Tuning a nanobody against a sulfur carrier protein

A glutamate on a helix offers this site's most distinctive grip: a charged tip for hydrogen bonds and a short carbon stem for side chains to lean on. It belongs to our target, the molybdopterin synthase sulfur carrier subunit from an Actinomycetes bacterium. All structures and binding effects here are model predictions, not experimental findings.

The target sequence: MQQVQVHLFAGARATSSDVIEVSPGTLTSVLEQCIAKYPSLSQAIPQCAYLVNGLTCGDMEQEISAGSRVDVLPRFAGGA

The starting binder, a 117-residue nanobody: QVQLQESGGGLVQPGGSLRLSCAASGSISSRYLMGWYRQAPGKQREPVAISFSSGGAYYAEPVKGRFTISRDNAQNKVYLQMNSLKPEDTAVYYCWLLQLPRRLFSWGQGTQVTVSS

The predicted pose of the binder on its target:
């Protein structure tokens, strides 16, 4: 069964693993699954930037296909 | 802006129960996560329970089987039923709401729960 691989950097405050495997879905669904595995990410994730297969993704409703890579990066300027 | 108001805290004996409520008002999307953190004296805030927009729930290991989170989407409320309370559950309990598409995370003001033997 193919999954989405989510790579977390230290700025996302995930310390127990830097890779999470989740089921495909929208970027929102992928991030909710990450929060299900590491609940402390709930505060940090909104402040992050996301890459999908190496490309910046600002569309939280973009579908993330099986086998994709998502990178969750720190964002020093905050949201907005 | 989202405003969160907790209620239902108080003083209870070990083994007792409390039900916390959190009401969200303001500009709230149709999809959001709501949950609870707690902060015991001298400790960092820690997650307690999450109600996901998909309908699933998360519970921190120390509260599994004793706490139940539920939500009323029509009223934008979340509830935390806390049973079999222990002194180590003593903390300020903070409601939170997360709107991922909007990248907005909101805290409540907190409600004190004290479990005194």

Numbering runs sequentially along each chain rather than following an antibody scheme. Substitutions are always in the binder, and each mutant is built on and compared with the working design, meaning the best so far.

Q: Binder L33 in CDR1 touches target E32 and I35, F52 in CDR2 touches those and A36, and L100 in CDR3 meets target T28 and L31. Where does L33W, F52A, L100E stand against the starting design in predicted binding?

A: Far behind, with no reliable placement on the target. Added bulk, a lost ring and a charge in a greasy spot could each be responsible.

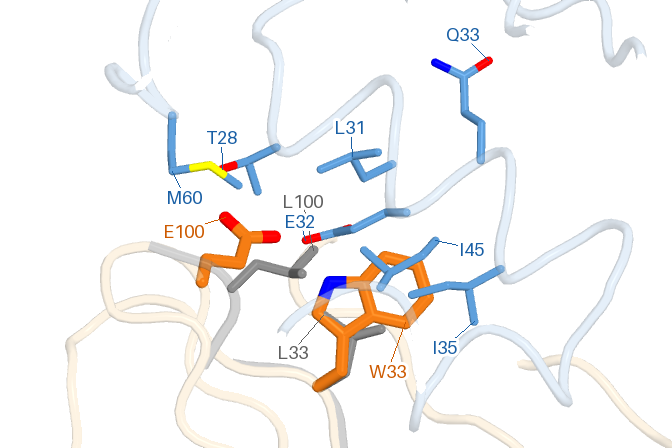
L100E and L33W overlaid on the earlier pose near target T28, L31, E32 and I35, with old side chains gray, new ones orange and target residues blue. Dashes in these pictures mark polar contacts in a single prediction; a bond that most other predictions lack is treated as absent in the text.

Q: Binder R31 in CDR1 has no steady target contact. Will R31L let the model binder engage more strongly?

A: No, about as strongly. The leucine only grazes target T28 and E61, apparently too little to matter, and is not kept.

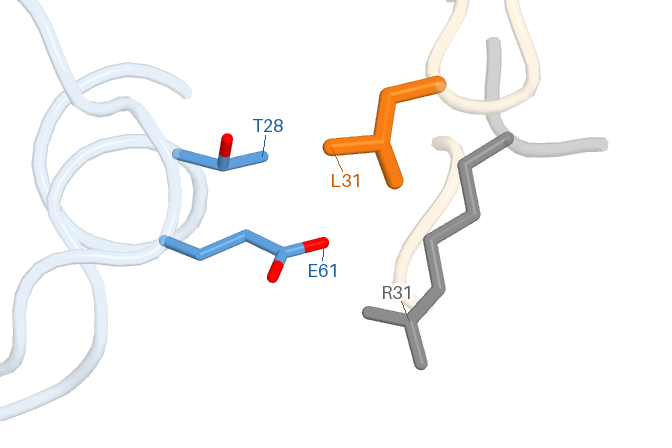
R31L beside target T28 and E61.

Q: Binder L33 touches target E32 and I35, and Y58 in CDR2 rests on target P39. R103 in CDR3 contacts target P46 and Y50, hydrogen-bonds to the C48 backbone and sits near the like-charged R75. Does L33W, Y58F, R103I gain or lose predicted affinity?

A: It loses a great deal, and its position becomes uncertain. Isoleucine cannot make arginine's side-chain hydrogen bond, though the other substitutions may share the blame.

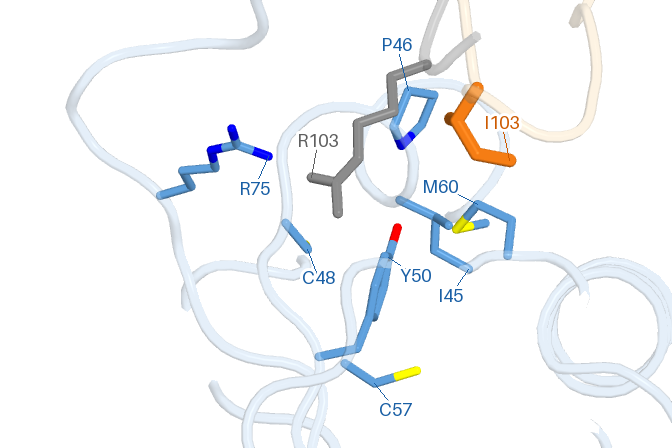
R103I overlaid on the earlier pose near target P46, C48, Y50 and R75.

Q: Binder L33 and F52 share target E32 and I35, while L104 in CDR3 brushes target P46. How does L33F, F52I, L104P compare in predicted binding?

A: It falls far behind, without a dependable pose. Moving the ring from position 52 to 33 may spoil the fit, or proline may distort CDR3.

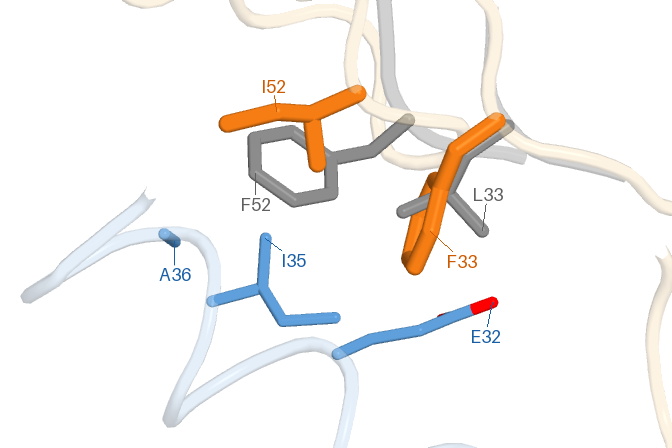
F52I and L33F by target E32, I35 and A36.

Q: Binder R102 in CDR3 has no lasting target contact. Is R102E predicted to bind more strongly?

A: Yes, and it becomes the working design. The glutamate makes no steady contact either, but binder L100 now reaches target I45. The contacts offer little explanation; perhaps a less positive loop settles better near target R75.

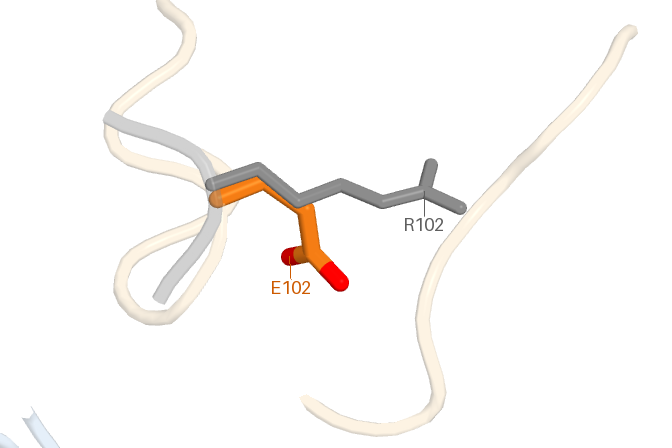
R102E, with no target residue close enough to draw.

Q: Binder L98 in CDR3 lies against target S42 and P46. Does L98M gain or lose computed affinity?

A: It loses heavily, and the model cannot place it with confidence. Methionine is also hydrophobic, so leucine's compact, branched shape probably matters.

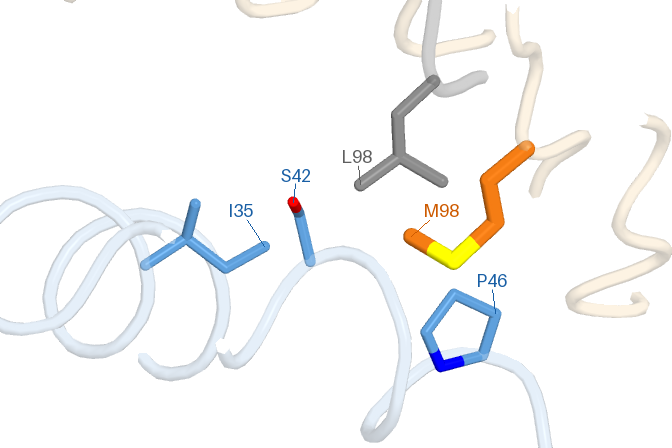
L98M near target I35, S42 and P46.

Q: Binder F52 now covers target I35 and A36. Where does F52L stand in predicted binding?

A: Far behind the working design, with no settled pose. Leucine likely cannot cover this stretch of helix as a broad, flat ring does.

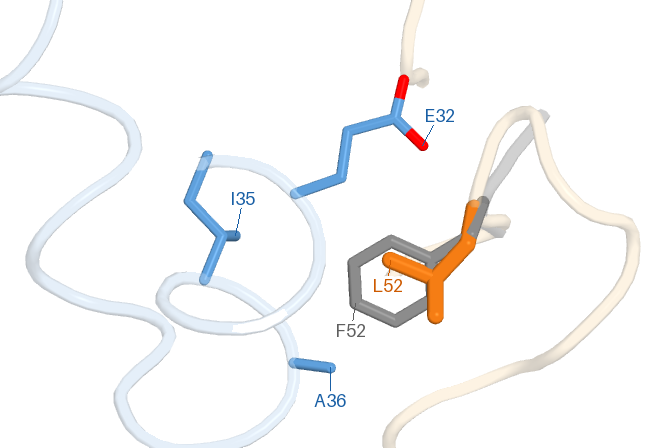
F52L by target E32, I35 and A36.

Q: Binder L33 touches target E32 and I35, I50 in CDR2 touches target P39, and F52 covers target I35 and A36. Will L33H, I50W, F52H strengthen predicted binding?

A: No, it is much weaker, and the docking is unreliable. Polar histidines may suit this largely nonpolar patch poorly, and tryptophan may crowd the target's proline.

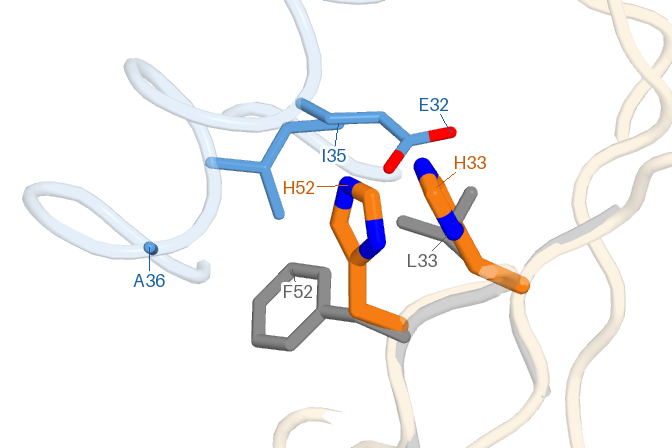
F52H and L33H overlaid on the earlier pose near target E32, I35 and A36.

Q: Binder F52 covers target I35 and A36, L104 skims target P46, and F105 in CDR3 leans on target S42 and Q43. Does F52L, L104H, F105L gain or lose predicted affinity?

A: It loses a lot, and no clear pose emerges. F52L does this alone, so we learn little about its companions.

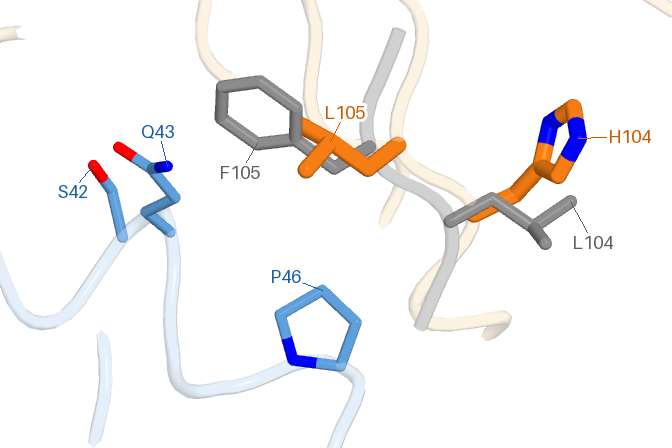
F105L and L104H near target S42, Q43 and P46.

Q: Binder S53 in CDR2 hydrogen-bonds to target E32, Y58 rests on target P39, and L100 now touches target T28, E32 and I45. Where does S53D, Y58R, L100W stand in modelled binding?

A: Behind, though by less than the earlier losses, and its pose is uncertain. Aspartate could repel target E32, but the other substitutions also change shape or charge at the interface.

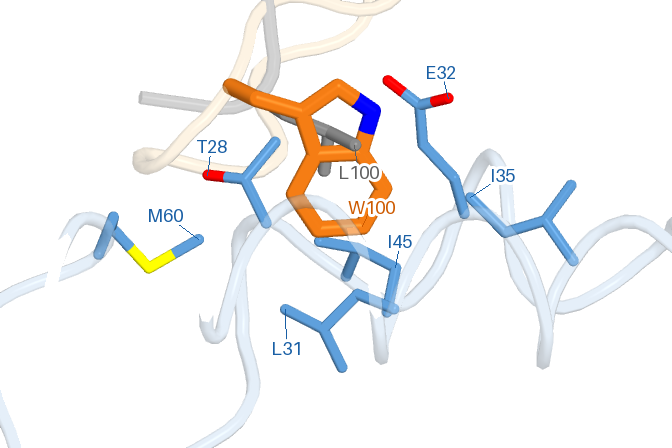
L100W overlaid on the earlier pose near target T28, E32, I45 and M60.

Q: Binder R103 touches target P46 and hydrogen-bonds to the C48 backbone. Will R103N give stronger predicted binding?

A: No, far weaker, with no trustworthy placement. Asparagine can donate hydrogen bonds but probably lacks arginine's reach.

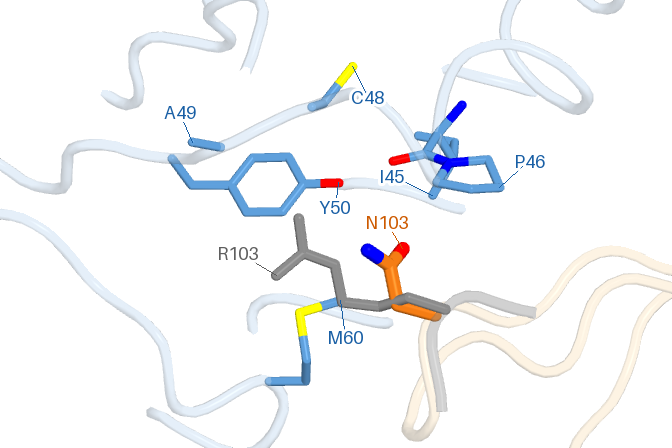
R103N near target P46, C48 and Y50.

Q: Binder L98 still lies against target S42 and P46. Does L98E gain or lose predicted affinity?

A: It loses sharply, leaving the pose unresolved. Burying a charge is likely costly, and like methionine, glutamate lacks leucine's branched hydrocarbon tip.

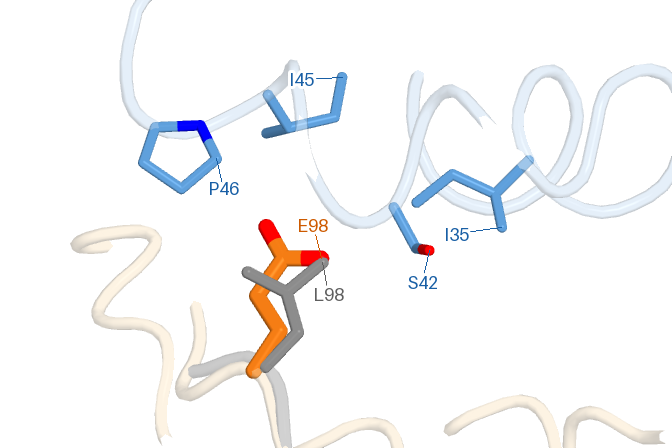
L98E overlaid on the earlier pose near target S42, I45 and P46.

Q: Binder L100 sits among target T28, E32 and I45. How does L100V compare with the working design in computed binding?

A: It trails far behind and cannot be placed reliably. Valine keeps the greasy character but is shorter, and may not span these neighbors.

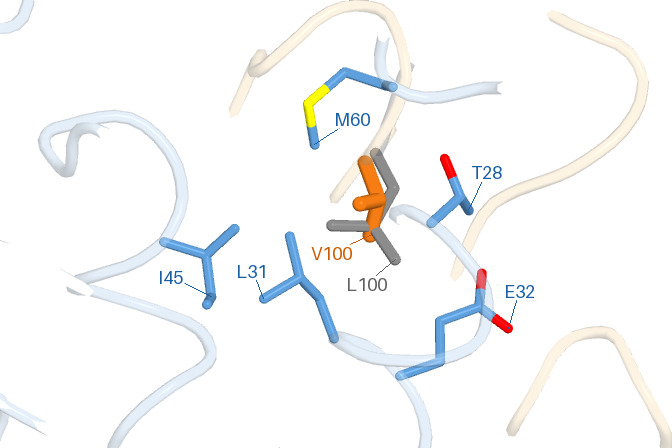
L100V among target T28, L31, E32 and I45.

Q: With binder F52 covering target I35 and A36, is F52M expected to engage more strongly?

A: No, much less strongly, and without a convincing pose. Together with F52L, this suggests that a flexible or branched hydrophobe cannot replace the ring.

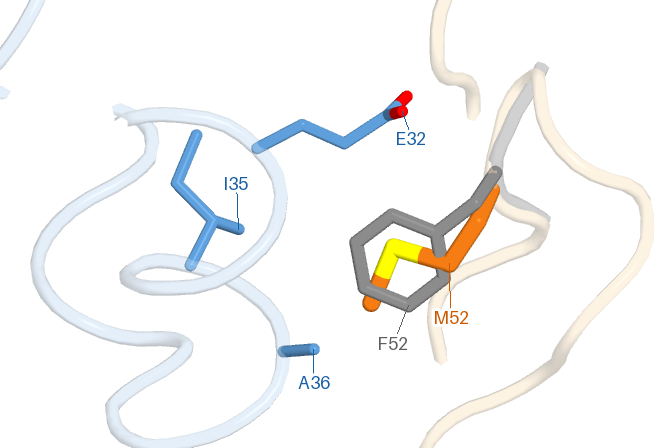
F52M by target E32, I35 and A36.

Q: Binder F105 leans on target S42 and Q43. Does F105Y gain or lose modelled affinity?

A: It loses badly, and the model is unsure where it sits. The only addition is a hydroxyl, which may lack room or a hydrogen-bond partner.

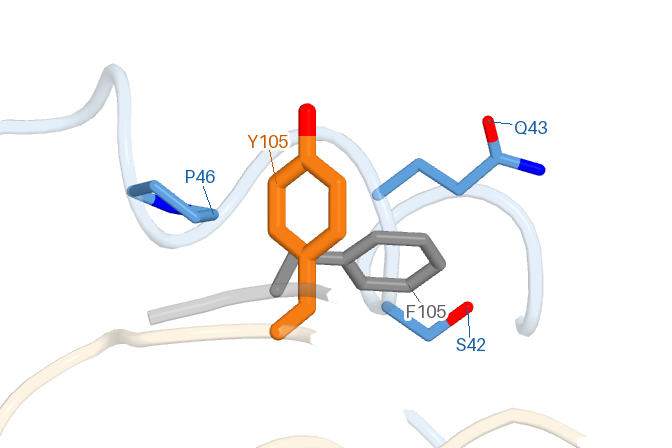
F105Y near target S42, Q43 and P46.

Q: Binder P101 in CDR3 lightly touches target T28, M60 and E61. Where does P101T stand in predicted binding?

A: Ahead, so it joins R102E in the working design. Threonine only grazes target M60, and the main changes occur elsewhere. Target E32 gains hydrogen bonds involving the binder's S53 backbone and S54 backbone and side chain, while binder L33 loses touch with target I35. Removing a rigid proline may let the binder reseat.

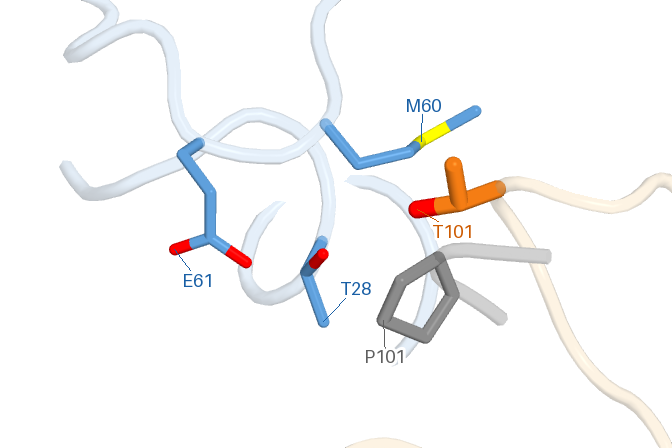
P101T near target T28, M60 and E61.

Q: Binder R31 now forms a salt bridge with target E61, S53 hydrogen-bonds to target E32 through backbone and side chain, and L104 has no steady contact. Will R31L, S53V, L104E strengthen predicted binding?

A: Yes, and all three are carried forward. Binder L31 rests against target E61, V53 keeps the backbone bond to target E32 and adds contact with T28, and E104 brushes target P46. Nonpolar contact may outweigh the lost polar bonds. No substitution can claim the credit, and R31L alone was neutral in an earlier background.

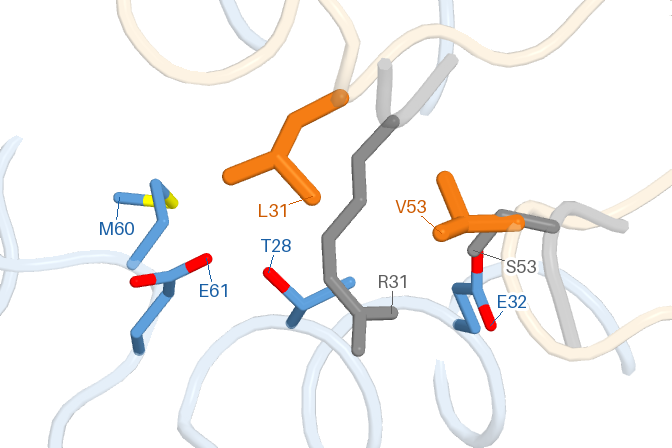
S53V and R31L near target T28, E32, M60 and E61.

Q: Binder L31 rests against target E61, L98 now touches target S42 and I45, and R103 lies against target R75 despite their like charges. Does L31Y, L98M, R103Y gain or lose predicted affinity?

A: It loses substantially, with no secure pose. L98M was damaging alone and may be enough to explain this.

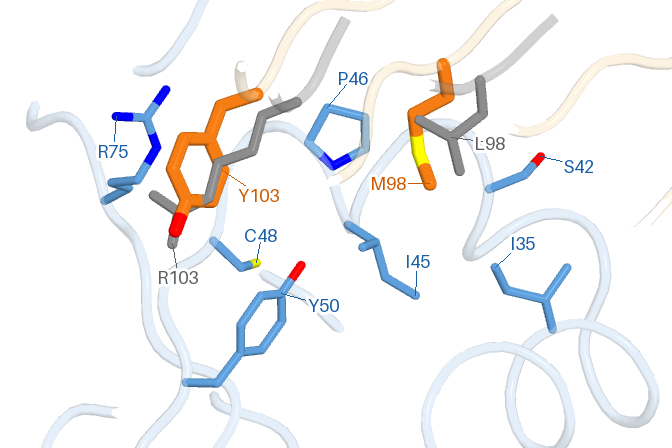
R103Y and L98M near target S42, I45, P46 and R75.

Q: Binder S29 in CDR1 makes no steady target contact. Where does S29G stand in predicted binding?

A: About level, and it is not kept. Glycine makes no steady contact either, so the interface probably notices little.

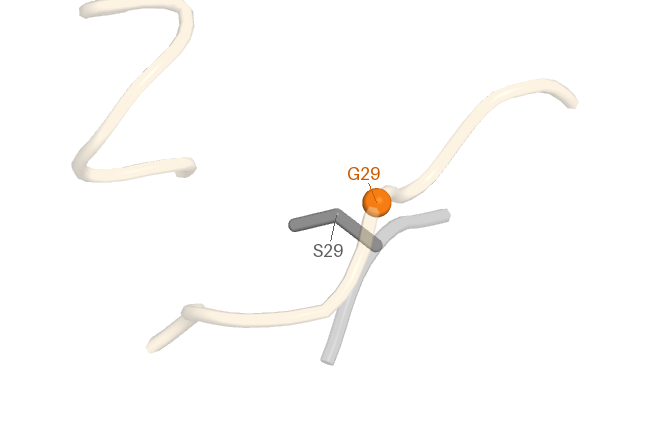
S29G, with no target residue close enough to draw.

The best design overall carries R31L, S53V, P101T, R102E and L104E. It is predicted to bind far better than the start, although its modelled interface is only moderately confident.

Its sequence: QVQLQESGGGLVQPGGSLRLSCAASGSISSLYLMGWYRQAPGKQREPVAISFVSGGAYYAEPVKGRFTISRDNAQNKVYLQMNSLKPEDTAVYYCWLLQLTEREFSWGQGTQVTVSS

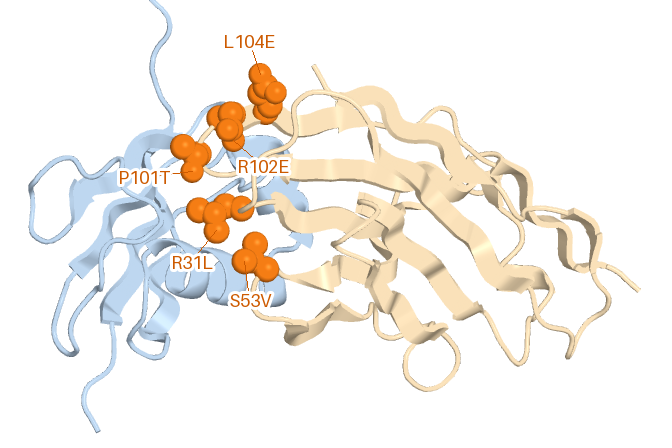
The final complex, with the target pale blue, the binder pale orange and the substituted side chains as orange spheres.

What does this target want? The predictions favor a closely fitted, mostly hydrophobic surface. That means phenylalanine at binder position 52 over target E32, I35 and A36, leucine at 98 against target S42 and I45, leucine at 100 by target T28 and M60, and phenylalanine at 105 over target S42, Q43 and P46. Binder R103 is worth keeping even beside target R75, possibly for its length.

Around that core, the favored design hydrogen-bonds to target E32 through binder V53's backbone and S54, and to target Q43 through framework Y37. Binder P47, I50 and Y58 surround target P39, while W96 and W107 meet target S42 and Q43. Binder L33 stays on target E32, though its replacements are never tested alone.

The predictions argue against even conservative swaps at binder positions 52, 98, 100 and 105, against charge at 98 and against a short polar residue at 103. They favor exploring the rim instead, with threonine at 101, glutamate at 102 and, as a group, L31, V53 and E104.